# Side-chain replacements in a minibinder against a histidine kinase

The target is a histidine kinase from Phyllobacteriaceae, and the sequence used here may be a single domain of it.

Target sequence: MGKPLVLVVDDEALIALDMESTLSEAGFAVALAATCSQAKRFLADHTPAAAILDVRLSDGETVDAAKTLAARAVPFVVYSGLGVEETHEAFSPGVRVMKPAGPAEVVRALKAMTAGQQKMTG

Starting binder, 88 residues: SLPLSAAELKAFQRKFVKALKQYRKRLEAGMPELAGKELVESVHGLFKEYGSPGTKDQIQKALDQIKNRVGDPEVARRLQAAFDEVFN

The site centres on a target helix carrying hydrophobic Leu14, Ile15 and Leu17 alongside acidic Asp18, Glu20 and Glu25, with Glu12, Pro100 and Pro103 nearby. The binder meets it with helices 1 and 3.

All structures and changes in binding here come from computation, not measurement. Each design makes replacements in the template, the best binder so far, and is compared with it.

## Design 1

Glutamate goes in place of Ala62, a helix 3 residue that grazes target Leu14. The variant is predicted to bind worse. No reliable pose emerges, but a charge may be unwelcome beside that leucine.

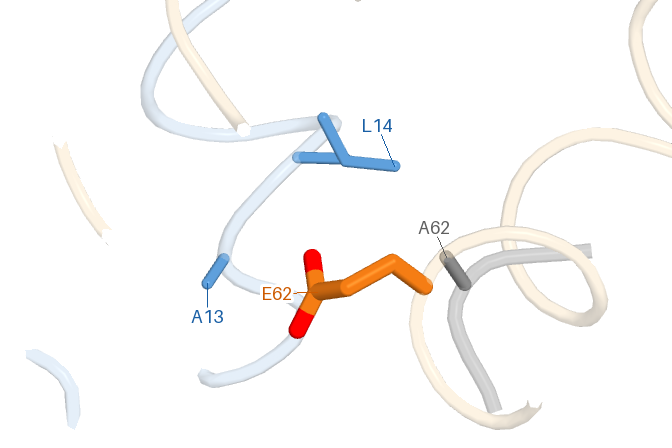
Glutamate (orange) in place of Ala62 (gray), with target Ala13 and Leu14 (blue). Dashes in these pictures mark polar contacts in a single prediction; some don't hold up in repeat predictions, and the text doesn't count them.

## Design 2

Threonine goes in place of Gln13, which rests on target Leu17 from helix 1. The computed effect is to weaken binding. The pose is uncertain; a short, branched side chain may reach the target less well.

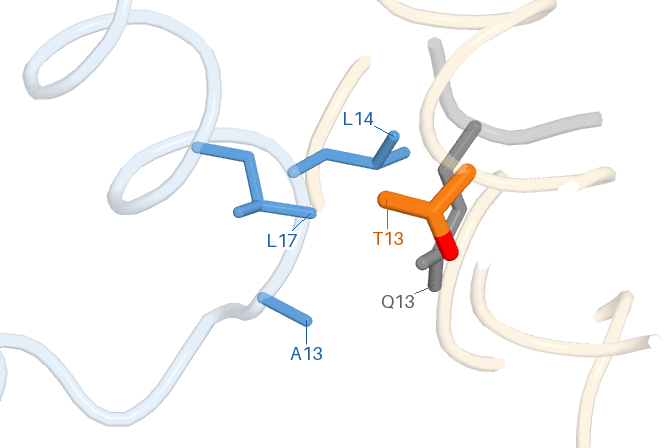
Threonine in place of Gln13, with target Ala13, Leu14 and Leu17.

## Design 3

Helix 3 takes isoleucine in place of Gln65 and glutamate in place of Arg69. The glutamine touches target Glu12 and hydrogen-bonds to the Leu14 backbone; the arginine forms a salt bridge with Glu12 and touches target Ile15 and Lys99. The predicted outcome is a large loss of affinity. Without a dependable structure, a lost hydrogen bond and repulsion from Glu12 are both possibilities.

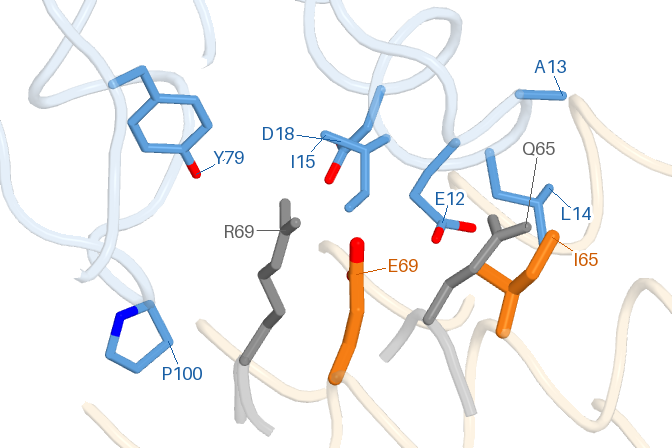
Isoleucine and glutamate in place of Gln65 and Arg69, with target Glu12, Leu14 and Ile15.

## Design 4

Glutamate in place of Ala62 comes with arginine in place of Ile66. The alanine skims target Leu14, and the isoleucine packs against it. Together the replacements greatly weaken modelled binding. Their contacts are unresolved, though two charges probably suit this hydrophobic spot poorly.

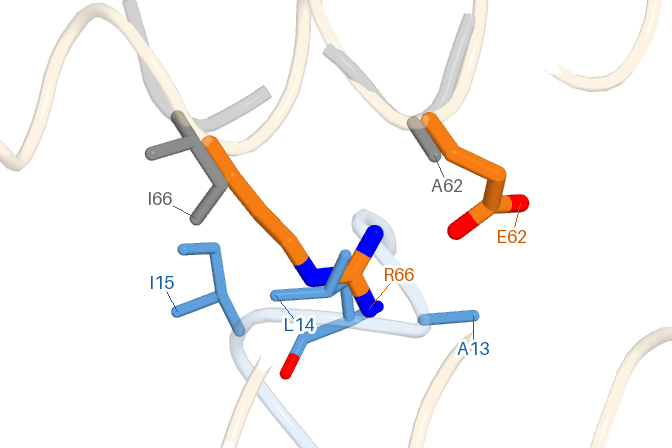
Glutamate and arginine in place of Ala62 and Ile66, overlaid on the template's pose, with target Leu14 and Ile15.

## Design 5

This design has lysine in place of Arg24 and isoleucine in place of Asn68. The arginine, on helix 1, pairs with target Asp18 and leans on Pro103; the asparagine, on helix 3, brushes target Pro100. The expected consequence is much weaker binding. No trustworthy pose results, and the two effects cannot be separated.

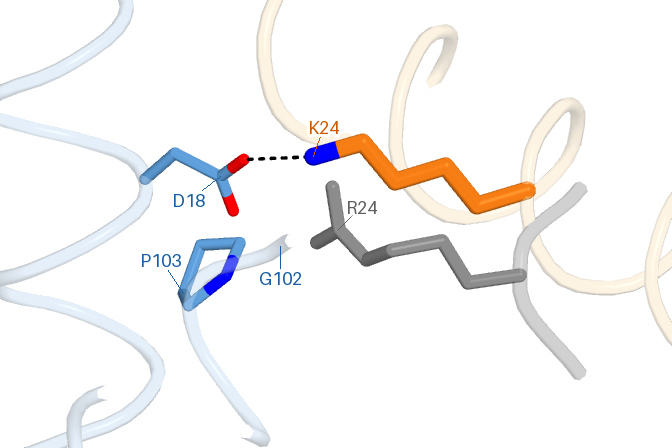
Lysine in place of Arg24, with target Asp18 and Pro103.

## Design 6

Threonine goes in place of Arg69, which pairs with target Glu12 and touches Ile15 and the similarly charged Lys99. The variant is predicted to bind about equally well, and the template stays. Threonine keeps only the Ile15 contact, so relief from repulsion may offset the lost salt bridge.

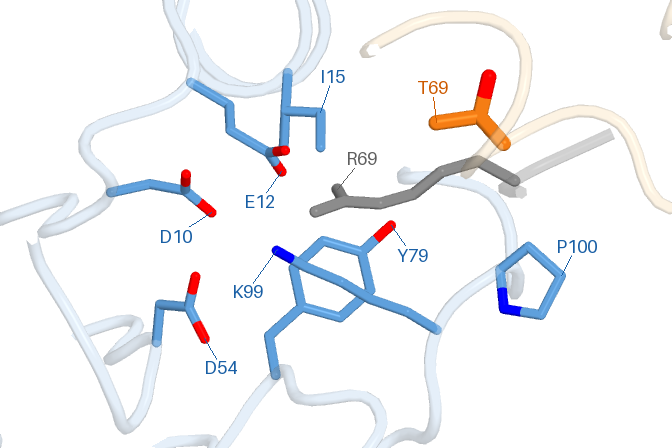
Threonine in place of Arg69, with target Glu12, Ile15 and Lys99.

## Design 7

Tryptophan in place of Phe16, which meets target Leu14 from helix 1, accompanies leucine in place of Asn68, near target Pro100. Their modelled effect is to weaken binding. Tryptophan may be too bulky, but there is no firm pose and the leucine could also contribute.

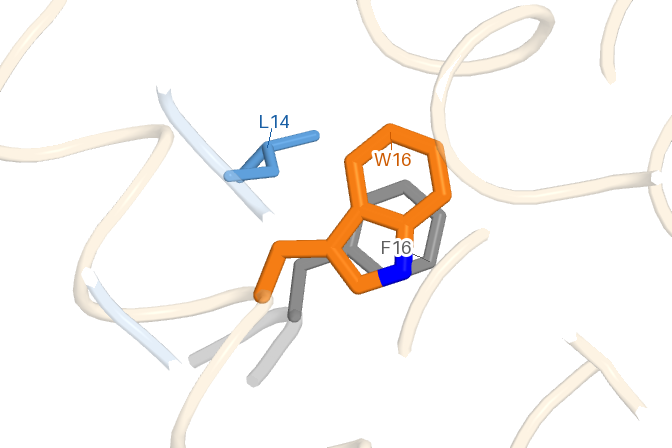
Tryptophan in place of Phe16, with target Leu14.

## Design 8

Tyrosine goes in place of Val17, which nestles against target Leu14, Leu17 and Asp18, and tryptophan in place of Gly71, a loop residue without lasting target contact. The prediction is a large loss of affinity. The complex is unresolved; a ring may overfill the valine's space on helix 1.

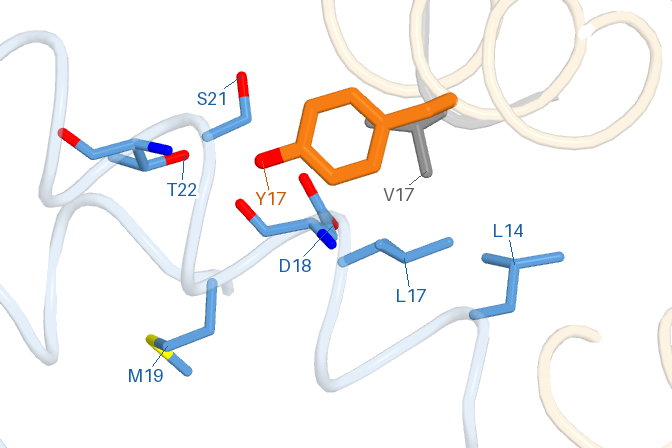
Tyrosine in place of Val17, overlaid on the template's pose, with target Leu14, Leu17 and Asp18.

## Design 9

Tryptophan in place of Phe16 and histidine in place of Val17 alter two neighbours that both touch target Leu14. The pair sharply weakens computed binding. Crowding around that leucine is plausible, though no reliable structure confirms it.

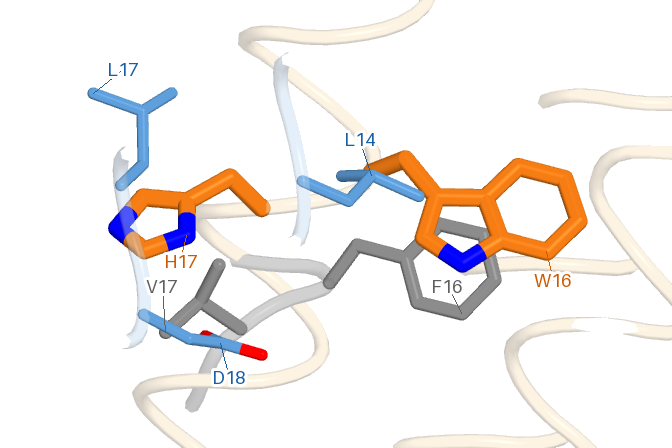
Tryptophan and histidine in place of Phe16 and Val17, with target Leu14, Leu17 and Asp18.

## Design 10

Phenylalanine goes in place of Val17 and methionine in place of Arg24. Both old residues contact target Asp18, by packing and by a salt bridge respectively. The predicted consequence is greatly weakened binding. The pose is uncertain, and added bulk, lost charge or both could be responsible.

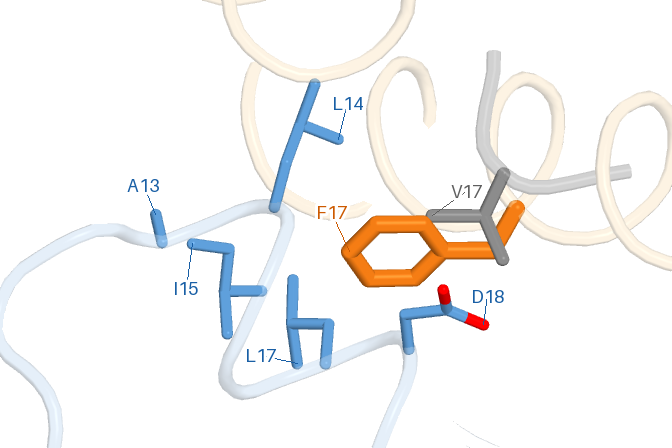
Phenylalanine in place of Val17, with target Leu14, Leu17 and Asp18.

## Design 11

Methionine goes in place of Arg69, which lies against target Glu12, Ile15 and Lys99. The variant is predicted to bind better and becomes the template. Methionine packs against target Leu14, Ile15 and Asp18. Elsewhere, binder Arg14 gains contact with target Leu17 and a salt bridge to Glu20, and binder Gln65 settles onto Leu14. Threonine also removed the charge without benefit, so the added packing probably explains the gain.

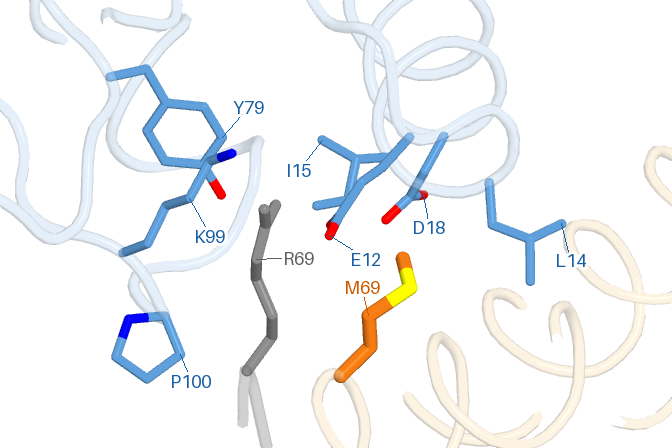
Methionine in place of Arg69, with target Glu12, Leu14, Ile15, Asp18 and Lys99.

## Design 12

Helix 1 takes methionine in place of Phe16, which touches target Leu14, and arginine in place of Lys21, which hydrogen-bonds to target Thr22 and pairs with Glu25. The computed effect is to strengthen binding greatly, and both are carried forward. Methionine still touches Leu14, as does binder Val17. Arginine keeps the lysine's partners, rests on target Ser21, and adds a salt bridge and a backbone hydrogen bond with Asp18. Its broad guanidinium group seems suited to this acidic patch, although neither replacement is tested alone.

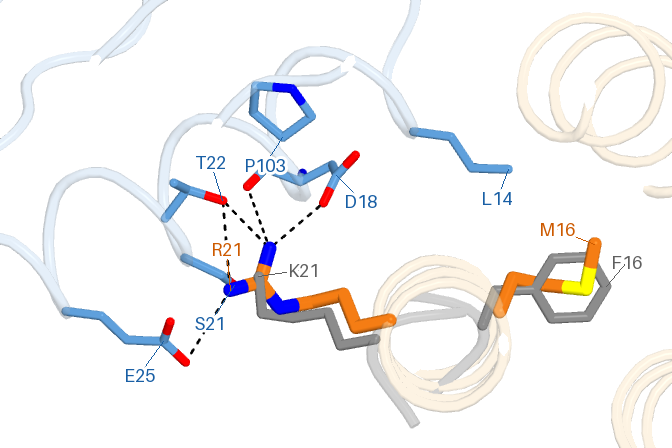
Methionine and arginine in place of Phe16 and Lys21, with target Leu14, Asp18, Ser21, Thr22 and Glu25.

## Design 13

Methionine goes in place of Gln65, which touches target Glu12 and Leu14 and hydrogen-bonds to the latter's backbone. The predicted outcome is a large loss of affinity. Methionine contacts Leu14 and Ile15, but the binder shifts: its Lys10 pairs with target Asp11, while its Val17 and Arg21 lose Asp18. The glutamine's hydrogen bond probably helps hold the binder in register.

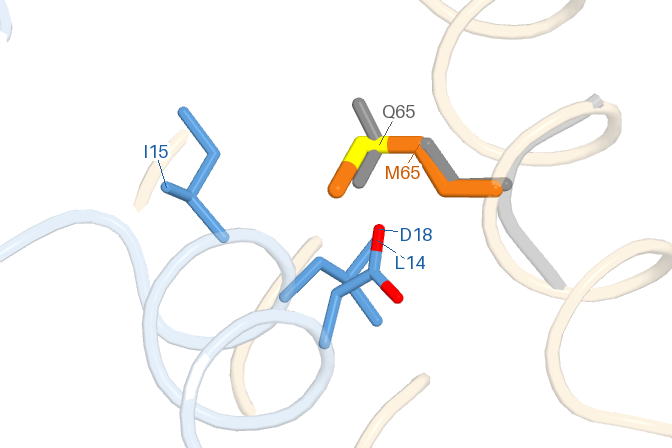
Methionine in place of Gln65, the template overlaid on the new pose, with target Leu14, Ile15 and Asp18.

## Design 14

Methionine goes in place of Gln13, now against target Leu14, and leucine in place of Arg21, which engages target Asp18, Ser21, Thr22 and Glu25. The combination greatly weakens predicted binding. Methionine reaches target Ala13, Leu14 and Leu17, but leucine only skims the arginine's partners, and binder Met16 loses Leu14. The missing polar network is a likely, though not isolated, cause.

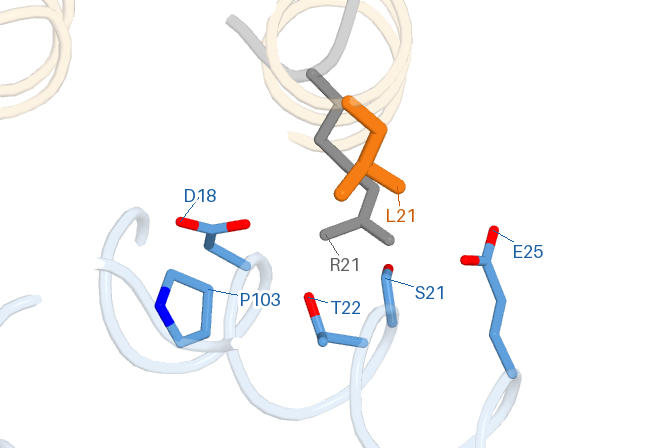
Leucine in place of Arg21, with target Asp18, Ser21, Thr22 and Glu25.

## Design 15

Helix 1 takes leucine in place of Lys10 and isoleucine in place of Leu20; the old residues lightly touch target Leu17 and Asp18, respectively. The expected consequence is stronger binding, and both enter the template. Leu10 packs against Leu17, while Ile20 makes no persistent contact. Better hydrophobic cover may explain the gain, but an indirect contribution from isoleucine remains possible.

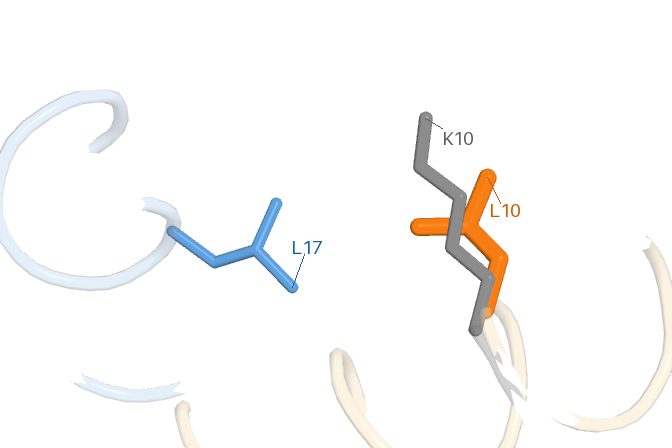
Leucine in place of Lys10, with target Leu17.

## Design 16

Threonine goes in place of Ser5, in a loop without stable target contact, and valine in place of Met16, against target Leu14. The variant is predicted to bind worse. Valine still touches Leu14 and threonine gains no partner, so the contacts leave the loss unexplained.

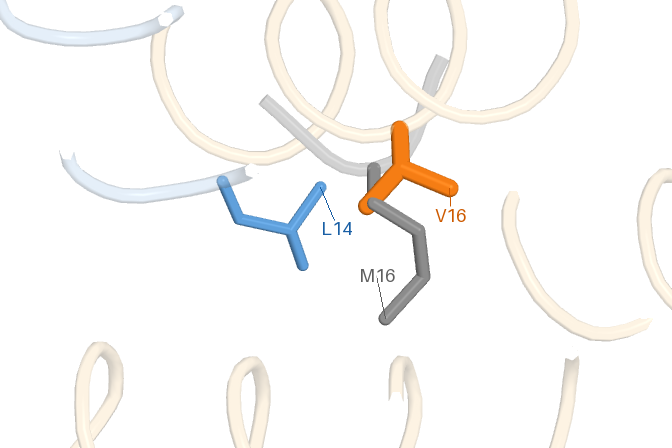
Valine in place of Met16, with target Leu14.

## Design 17

Lysine goes in place of Arg14 and phenylalanine in place of Arg24. These arginines pair with target Glu20 and Asp18 and rest on Leu17 and Pro103, respectively. The modelled effect is to weaken binding severely. No dependable pose remains; disruption of one or both salt bridges is a reasonable guess.

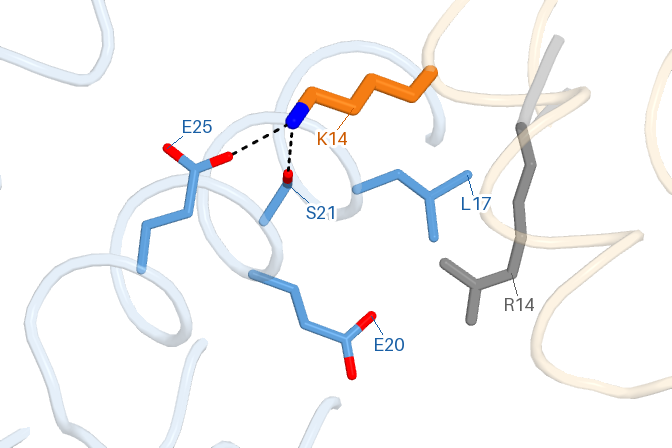
Lysine in place of Arg14, with target Leu17 and Glu20.

## Design 18

Aspartate goes in place of Arg24, the partner of target Asp18 and Pro103. The prediction is a loss of affinity. Both interactions disappear, the new carboxylate sits near Asp18, and binder Met69 loses its Asp18 contact. Exchanging attraction for repulsion is the likely cost.

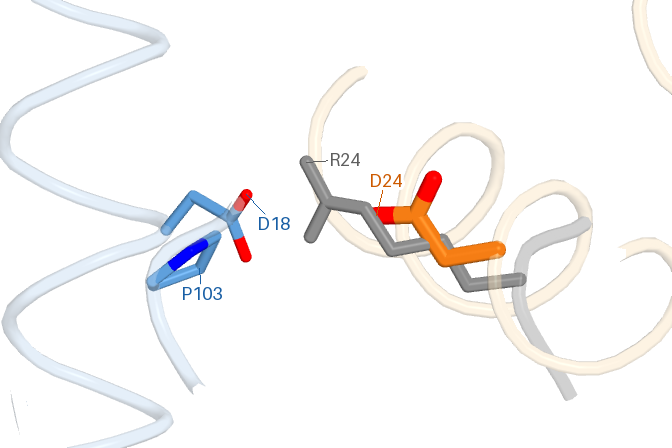
Aspartate in place of Arg24, with target Asp18 and Pro103.

## Design 19

Glutamate goes in place of both Gln13, against target Leu14, and Gly54, a helix 3 residue with no regular target partner. The replacements weaken computed binding. Glu13 touches target Ala13 and Leu14, while Glu54 gains no contact. This offers no clear explanation, though added negative charge may suit an acidic site poorly.

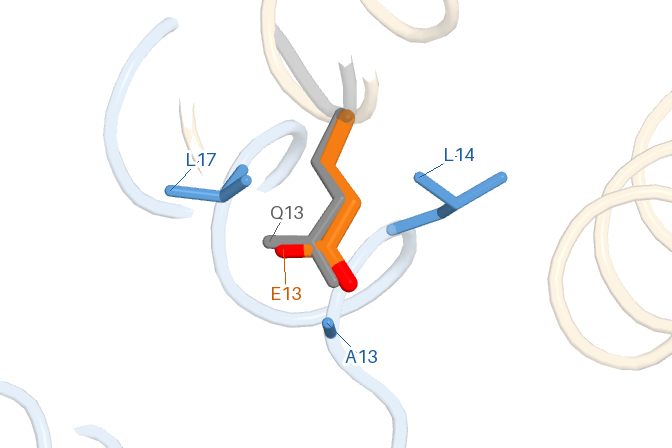
Glutamate in place of Gln13, with target Ala13, Leu14 and Leu17.

## What the target wants from a binder

Design 15 ranks best overall and is predicted to bind far better than the start. It carries the replacements Leu10, Met16, Ile20, Arg21 and Met69.

Final sequence: SLPLSAAELLAFQRKMVKAIRQYRKRLEAGMPELAGKELVESVHGLFKEYGSPGTKDQIQKALDQIKNMVGDPEVARRLQAAFDEVFN

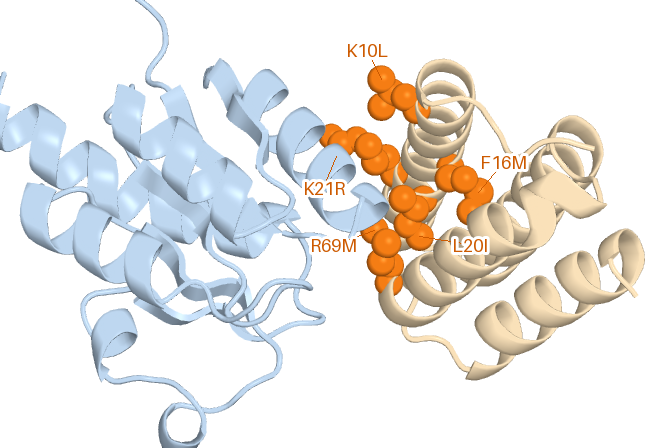
The final complex, target pale blue and binder pale orange, with side chains that differ from the start as orange spheres.

The predictions favor aliphatic side chains over the target's Leu14, Ile15 and Leu17: binder Leu10, Met16, a compact Val17 and Met69. Around these they favor binder Arg14 facing target Glu20, Arg21 spanning Asp18 and Glu25, and Arg24 on Asp18. Glutamine is preferred at binder position 13 and at 65, where it hydrogen-bonds to the backbone of target Ala13 and Leu14. Support for positions 10, 14, 16, 17 and 21 comes only from paired replacements.

The predictions disfavor rings at binder position 17, tryptophan or valine at 16, hydrophobic substitutes for Arg21, Arg24 or Gln65, and charges at 62 and perhaps 66, beside target Leu14. Extra acidic residues also look best avoided, since every design that adds one is predicted to bind less well.